Biochemist: What are we binding, and what are we starting from?

Structural biologist: The target is an L,D-transpeptidase family protein from a Clostridiales bacterium, possibly just one domain of it. The binder is a 90-residue minibinder. Every structure and outcome here is computed by a prediction model, not measured.

Target sequence: MKLMIIKSRRVLHLLENEKSRFVCPIALGREPLGTKKMEGDGKTPEGIYHICLVKADGKYGRSLGLDYPSAQDAMSAFNEGRIDEQTLEAINLAHAQSRRPPWGTPLGGEIYIHEGGTDSDWTAGCIAVSPSDMDEIYPIWERITQVVIVA

Starting design: QRRGRSRAEDLAALRRFYEAYVDALAPELSERTLRVMRSGAYVEAVYNASRSPEEAAERLRRLIEQMIFGLNISPESLSRAAERGDEAFR

Folding the sequences together gives this model.
């Protein structure tokens, strides 16, 4: 299964065999236009991610941590001079070993899909879903092989 | 597709795979990008995290594709890189 997050529509789809089995509203980071480029920019990242951390008792409740920054994010940042070569290698190596990338770099980290209000874009970059909608996603998180976030 | 290779033989095949793949892409990449893609850090790390040399090759291919995502790489170069990597892995 995959999660498809469409930022422009403020929706999350749960896809099975390319078909939407479930759809819910979401809230984005407070700066909803454009992909995340740096820690503190208030933007929700765009790209292909994976669930790498699961919390039943996160700050806002149940939470699914994404492996942001991706290797794509890191290469883009490196080419634009936002991170150095050593930082890029650490991120690439983590992905190559299927580990959580370092979250203490200039790109930031700790991007979650977590419980919270969906009436407005209020996060620092995380994706908020209602607790009732999380009831549909959280129990099956191990079957989610990708989280795709598009503009 | 051979089973029963030693660790050293697996690593040599994976290094050939990775190098051939990256070398086929090189004409379309900056020197700065090539230097980071040619890091010696990836092949053994991926092999150690994989259940087989074939799985490691697939992971290395995915890593390369992630690193070049959004770059203006021709479809012909991508196809050639896949063929060169597969030949070198054999």
């Amino acid at each position: 299964m995959k999660l498809m997050i469409i930022k422009s529509r403020r929706v999350l789809h749960l896809l099975e065999n390319e078909k939407s089995r479930f759809v819910c509203p979401i809230a984005l980071g407070r700066e909803p236009l454009g992909t995340k480029k740096m820690e503190g920019d208030g933007k929700t990242p765009e790209g292909i991610y994976h669930i790498c951390l699961v919390k039943a008792d996160g700050k806002y409740g149940r939470s699914l941590g994404l492996d942001y920054p991706s290797a794509q994010d890191a290469m883009s940042a490196f080419n634009e001079g936002r991170i150095d070569e050593q930082t890029l290698e650490a991120i690439n190596l983590a992905h190559a070993q299927s580990r959580r990338p370092p979250w203490g770099t200039p790109l930031g980290g700790e991007i979650y899909i977590h419980e919270g209000g969906t009436d407005s874009d209020w996060t620092a970059g995380c994706i908020a879903v209602s607790p009732s909608d999380m009831d549909e996603i959280y129990p099956i998180w191990e079957r989610i092989t990708q989280v795709v976030i598009v503009a | 597709q051979r089973r029963g290779r030693s660790r050293a033989e697996d690593l040599a095949a994976l290094r050939r795979f990775y190098e051939a793949y990256v070398d086929a892409l090189a004409p379309e990449l900056s020197e700065r990008t090539l230097r980071v893609m040619r890091s010696g850090a990836y092949v053994e790390a991926v092999y150690n995290a994989s259940r087989s040399p074939e799985e490691a090759a697939e992971r290395l291919r995915r890593l390369i594709e992630q690193m070049i995502f959004g770059l203006n790489i021709s479809p012909e170069s991508l196809s050639r890189a896949a063929e060169r990597g597969d030949e070198a892995f054999r």

Biochemist: How does it sit?

Structural biologist: Its helices 2, 3 and 4 lie against a mostly helical face of the target. On helix 2, R32 and V36 meet the target's F78, and R35 forms a salt bridge with E85. In the following loop, S39 hydrogen-bonds to the target's E89. On helix 3, Y42 rests against the target's N92 and L93 and hydrogen-bonds to N92, while small side chains face A96 and Q97. Helix 4 runs past the target's A71, Q72, M75, N92 and S98.

Biochemist: What does T33→N do, on helix 2?

Structural biologist: It comes out far ahead in the prediction and becomes the parent. Threonine only grazes the target's M75 and N79, whereas asparagine settles against M75. Its longer reach may help, as may removing a beta-branched residue from a helix, though the contact change is small for such a gain.

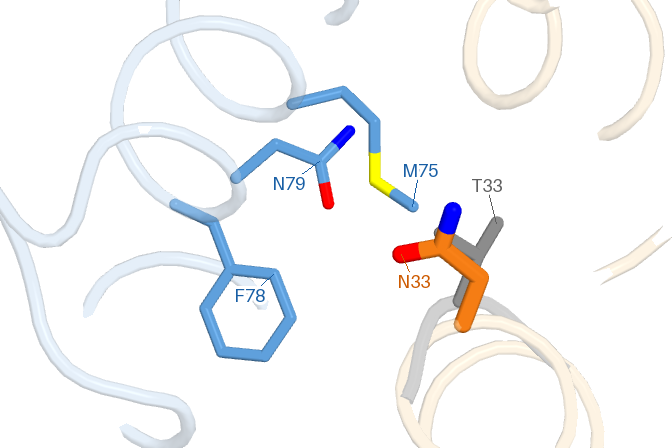
T33→N beside the target's M75, F78 and N79, with the old side chain gray, the new one orange and target residues blue. These views use one predicted model apiece and draw its polar contacts as dashes; the text goes by what most predictions agree on, which may be fewer bonds.

Biochemist: And Q66→S, on helix 4?

Structural biologist: It scores level with the parent and is not kept. Both side chains merely brush the target's A71 and Q72, so shortening this one seems to give up little.

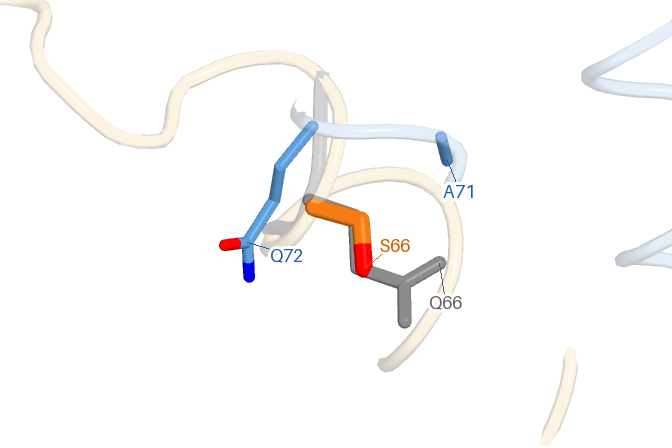
Q66→S with the target's A71 and Q72.

Biochemist: What about R35→Q, on helix 2?

Structural biologist: Predicted affinity is about the same, so arginine stays. Neutral glutamine loses the salt bridge to the target's E85 and finds no lasting contact in its place. That ion pair apparently contributes little, as is common when water competes for both charges.

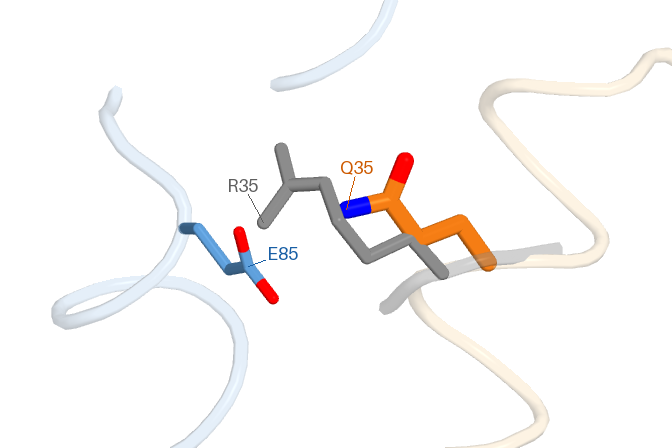
R35→Q with the target's E85.

Biochemist: How does Y42→Q fare, on helix 3?

Structural biologist: It is expected to be a much weaker binder. The parent's tyrosine lies across the target's E89, N92 and L93 and hydrogen-bonds to N92. Glutamine gives all that up and touches A96 instead. The binder's A45 now leans on the target's Q97 but loses its backbone hydrogen bond to it, while S39 lets go of E89 and L63 of N92. The tyrosine seems to help seat its neighbours too.

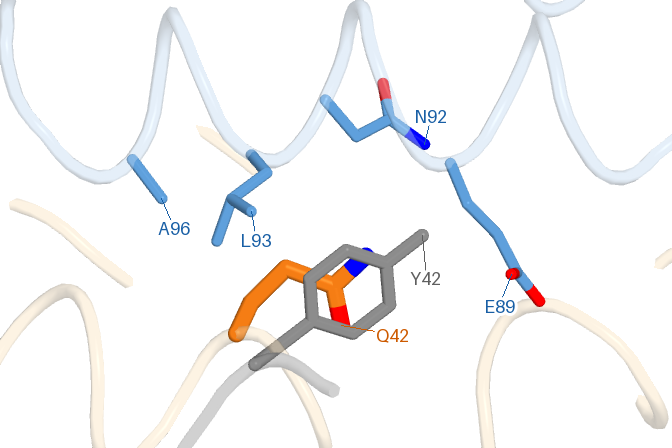
Y42→Q with the target's E89, N92, L93 and A96.

Biochemist: Suppose A41→R on helix 3 comes with R59→K and Q66→I on helix 4.

Structural biologist: That variant scores below the parent. R41 gains a salt bridge with the target's E89 and contact with L93, and I66 fits against A71 and Q72, but K59 loses arginine's faint touch on A96, Q97 and S98. Elsewhere the binder's A45 trades its hydrogen bond to Q97 for simple contact, L63 leaves A96, and M67 leaves N92. Those losses may outweigh the gains, though no single change can be blamed.

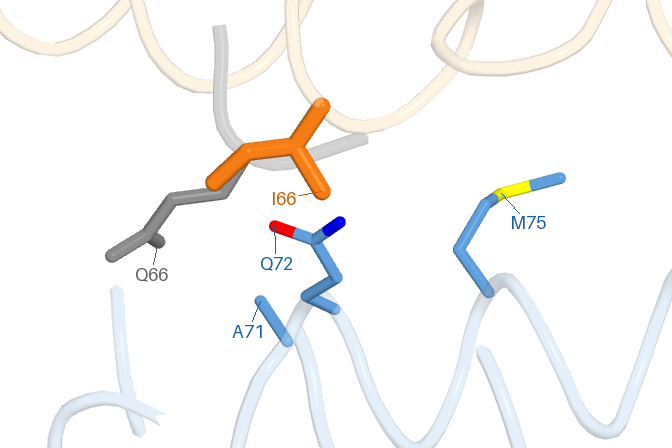
Q66→I with the target's A71, Q72 and M75.

Biochemist: What of R32→I and N33→L on helix 2, plus S39→N in the loop?

Structural biologist: Together they fall far behind in the prediction. I32 still touches the target's F78 and L33 still touches M75, but the hydrogen bonds from position 32 to the F78 backbone and from position 39 to E89 are gone. The binder's V36 also leaves F78, L63 leaves N92, and A45 loses its bond to Q97. The interface appears to loosen broadly, and the three changes can't be separated.

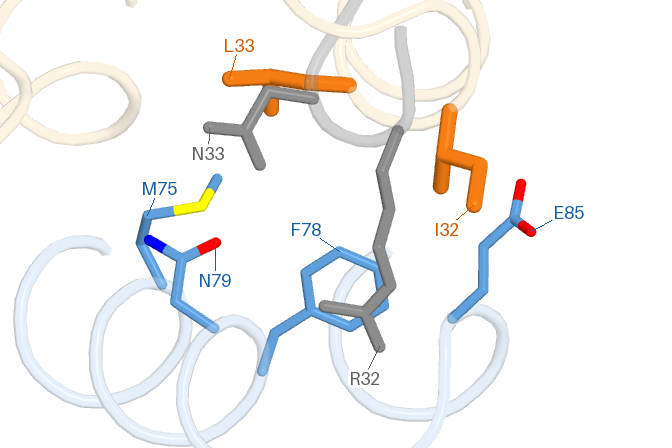
R32→I and N33→L with the target's M75, F78, N79 and E85.

Biochemist: And Y42→F, which removes just the hydroxyl?

Structural biologist: Predicted affinity is lower, though the drop is smaller than with glutamine. The ring stays against the target's N92 and L93 but loses the N92 hydrogen bond and the contact with E89. Again the binder's A45 touches Q97 without bonding to it, and L63 comes off N92. I infer that the ring does part of the job and the hydroxyl adds to it.

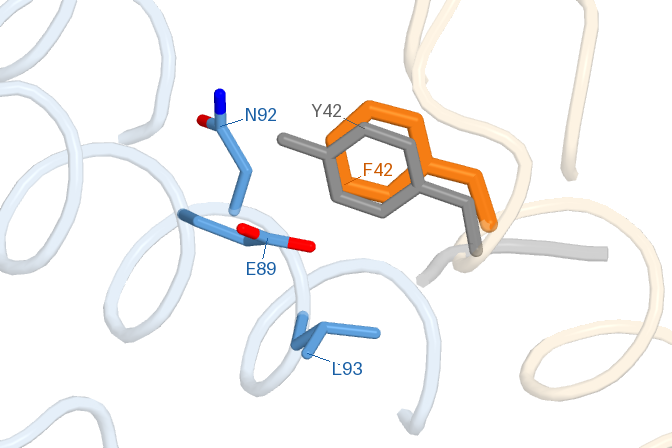
Y42→F with the target's E89, N92 and L93.

Biochemist: What happens with R35→K, A41→R and F69→L, one on each contacting helix?

Structural biologist: The prediction hardly moves, and none is carried forward. K35 preserves the salt bridge to the target's E85, and L69 sits against Q72 as phenylalanine does. R41 again pairs with E89 and reaches L93. That extra salt bridge brings no net benefit in this combination.

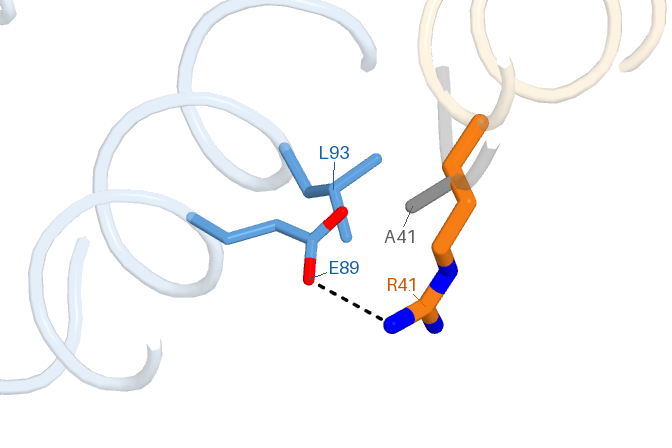
A41→R with the target's E89 and L93.

Biochemist: Histidine has both a ring and polar atoms. How does Y42→H do?

Structural biologist: It scores far below the parent. Histidine still contacts the target's E89, N92 and L93, but makes no hydrogen bond to N92. The binder's S39 loses its bond to E89, and A45 again swaps its bond to Q97 for simple contact. The smaller, more polar ring probably supplies neither the reach of tyrosine's hydroxyl nor the nonpolar surface that phenylalanine retains.

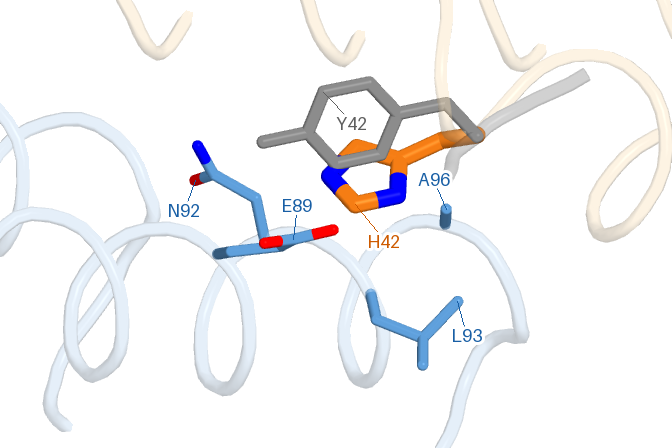
Y42→H with the target's E89, N92, L93 and A96.

Biochemist: And L63→Y, on helix 4?

Structural biologist: Predicted affinity is much lower. Leucine nestles against the target's N92 and A96, but with tyrosine the model cannot place the binder reliably. The larger, rigid ring may not fit there, though I have no trustworthy contacts to confirm that.

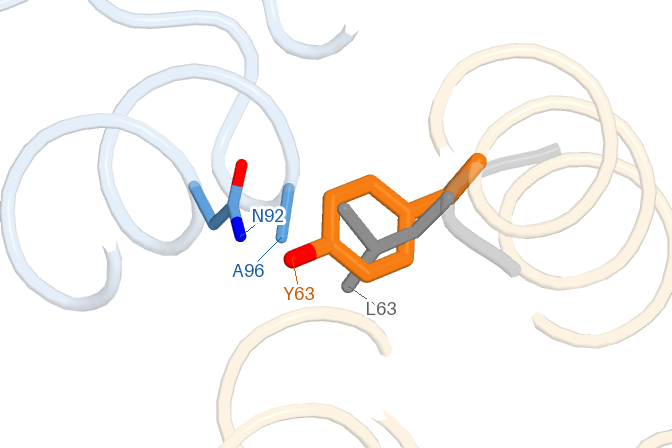
L63→Y with the target's N92 and A96.

Biochemist: What about R32→Y and V36→I on helix 2, with M67→L on helix 4?

Structural biologist: This is expected to be a far weaker binder, and its placement is uncertain. In the parent, R32 holds the target's F78, V36 sits among M75, F78, E85 and L88, and M67 touches N92. Extra bulk in valine's close surroundings is a plausible problem, but either other change could be responsible.

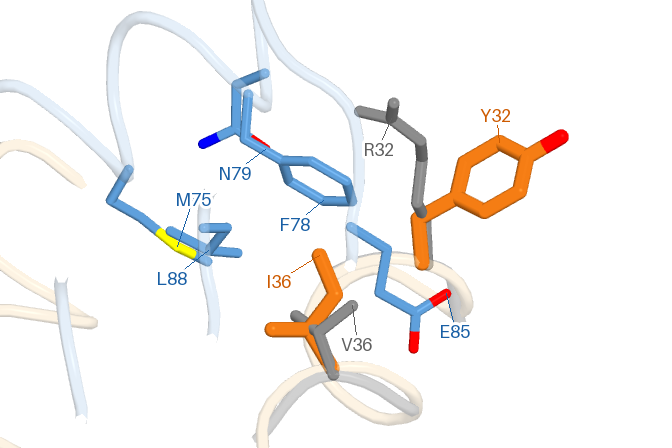
V36→I and R32→Y, laid onto the parent's pose, with the target's M75, F78, N79, E85 and L88.

Biochemist: What does F69→G do, on helix 4?

Structural biologist: It comes out ahead in the prediction and is the new parent. Phenylalanine lies against the target's Q72, which glycine scarcely reaches, so the contacts don't explain the gain. Perhaps losing the side chain, or freeing the backbone, lets this end of the helix settle better.

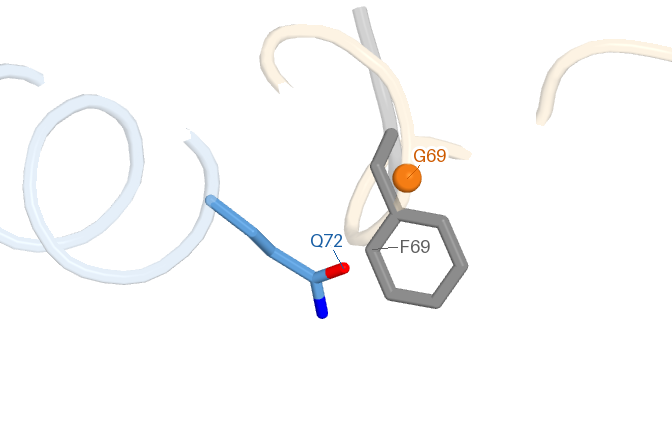
F69→G with the target's Q72.

Biochemist: And N48→D, on helix 3?

Structural biologist: It ties with the parent in the prediction and is set aside. Neither residue makes a lasting contact with the target, so the new negative charge has no evident partner to attract or repel.

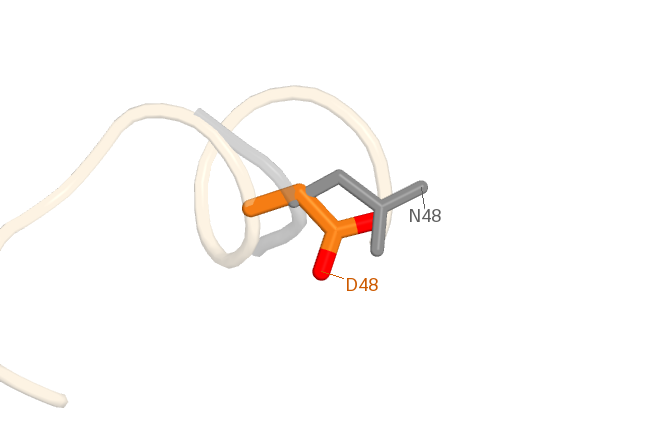
N48→D, with no target residue near enough to be drawn.

Biochemist: How about R32→K on its own?

Structural biologist: Predicted affinity is essentially unchanged, and arginine remains. Lysine likewise lies along the target's F78 and hydrogen-bonds to its backbone. Both offer a long hydrocarbon stretch ending in a donor, which fits their being interchangeable here.

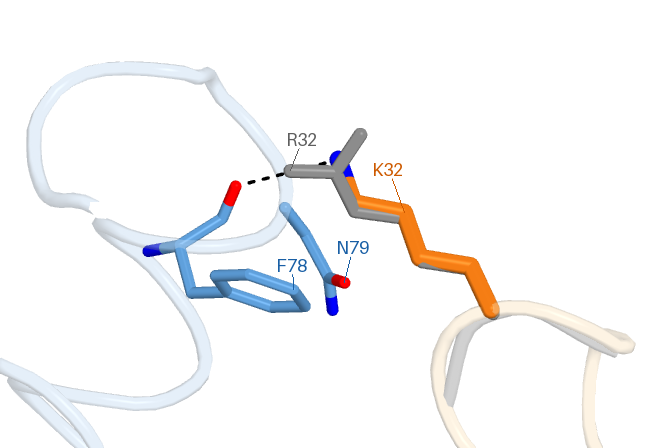
R32→K with the target's F78 and N79.

Biochemist: What if V46→A on helix 3, R51→E in the next loop and Q66→S come together?

Structural biologist: The variant scores above the parent, and all three are carried forward. A46 draws back from the target's A96, and position 51 stays out of contact with either charge. Where glutamine rests on A71, S66 now hydrogen-bonds to the backbone of the target's Q72, and the two backbones bond directly as well. It is tempting to credit serine, but alone it made no difference while F69 was present. Glycine at 69 may allow the closer approach, or the accompanying changes may matter.

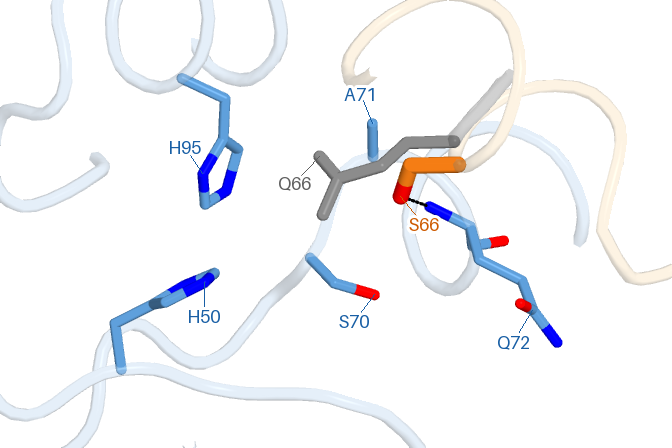
Q66→S with the target's H50, S70, A71, Q72 and H95.

Biochemist: And A49→V, on helix 3?

Structural biologist: It is expected to bind about as well as the parent, which keeps alanine. Both residues touch the target's Q97, while the binder's R59 loses a hydrogen bond to the Q97 backbone. There seems to be room for valine but no net reward.

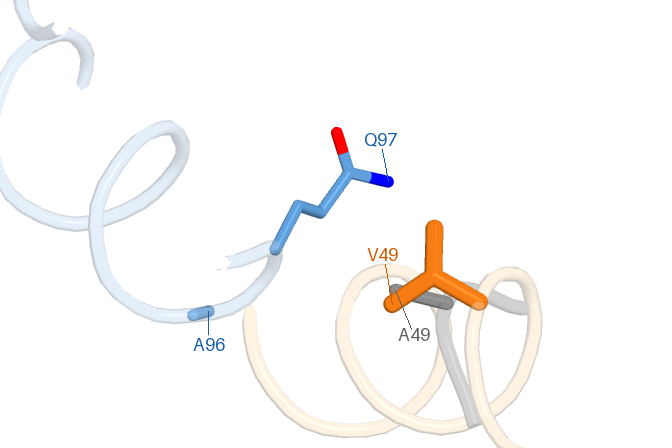
A49→V with the target's A96 and Q97.

Biochemist: What comes of V36→I and A46→E, with L71→M in the loop after helix 4?

Structural biologist: They land far behind in the prediction, with no dependable docked arrangement. In the parent, V36 is surrounded by the target's M75, F78, E85 and L88, A46 skims A96, and L71 skims N79. Both variants containing I36 fare badly, which casts suspicion on it without isolating it. A charged glutamate facing the target's nonpolar A96 could also be costly.

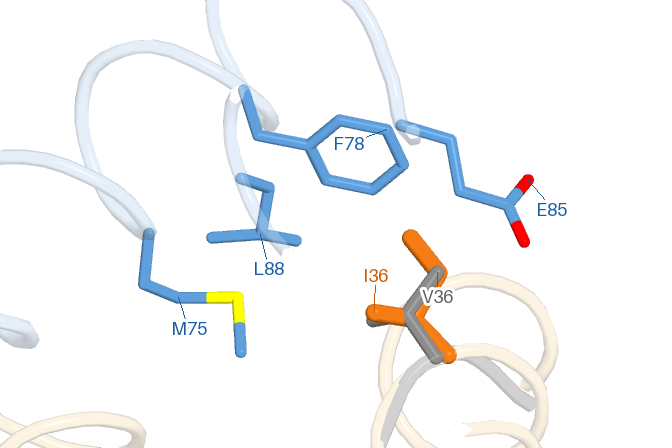
V36→I, laid onto the parent's pose, with the target's M75, F78, E85 and L88.

Biochemist: And R32→L?

Structural biologist: It scores about even with the parent and is not adopted. Leucine keeps the contact with the target's F78 but cannot hydrogen-bond to its backbone. That bond therefore looks dispensable, with nonpolar contact enough at this position.

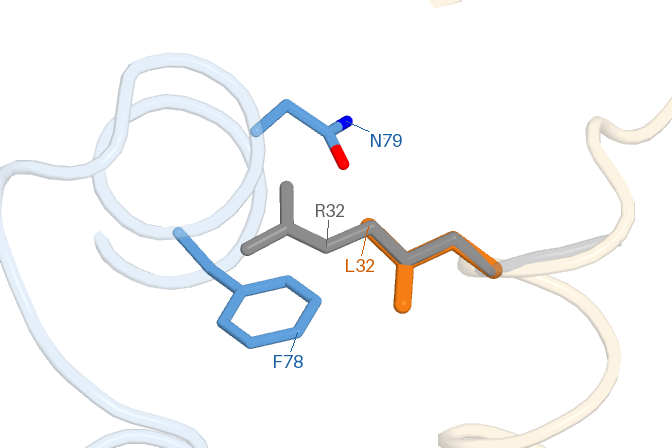
R32→L with the target's F78 and N79.

Biochemist: Which design is best overall?

Structural biologist: The one carrying T33→N, V46→A, R51→E, Q66→S and F69→G. Its predicted affinity is far higher than the start's, and its interface is modelled with confidence. In this complex the binder's N33 hydrogen-bonds to the target's N79, while V36, M37 and M67 gather around M75.

Final design: QRRGRSRAEDLAALRRFYEAYVDALAPELSERNLRVMRSGAYVEAAYNASESPEEAAERLRRLIESMIGGLNISPESLSRAAERGDEAFR

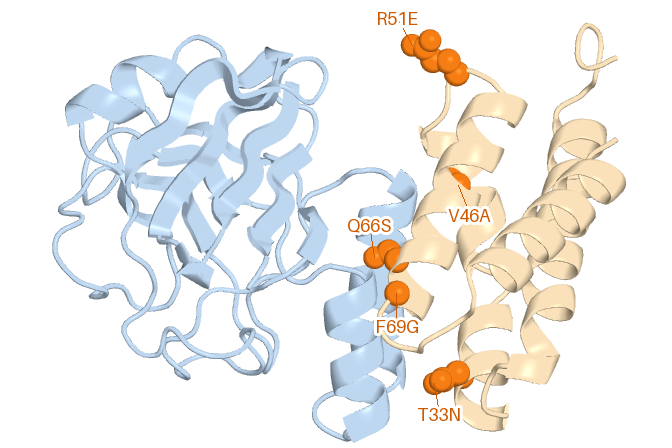
The whole final complex, with the target pale blue, the binder pale orange and the side chains that differ from the start as orange spheres.

Biochemist: So what does this target want from a binder?

Structural biologist: The predictions favor tyrosine at binder position 42, with its ring against the target's E89, N92 and L93 and a hydrogen bond to N92. They favor leucine at 63 beside N92, and asparagine over threonine at 33, near M75 and N79. Near the target's Q72 they prefer glycine to phenylalanine at 69, and serine at 66 belongs to a favorable combination. Valine at 36 and serine at 39 are worth retaining, though neither is varied alone.

There is more freedom at 32, where arginine, lysine or leucine can cover the target's F78, and at 35, 48 and 49. Salt bridges to the target's E85 and E89 show no clear predicted benefit. Avoid glutamine, histidine or phenylalanine at 42 and tyrosine at 63, and be wary of enlarging 36.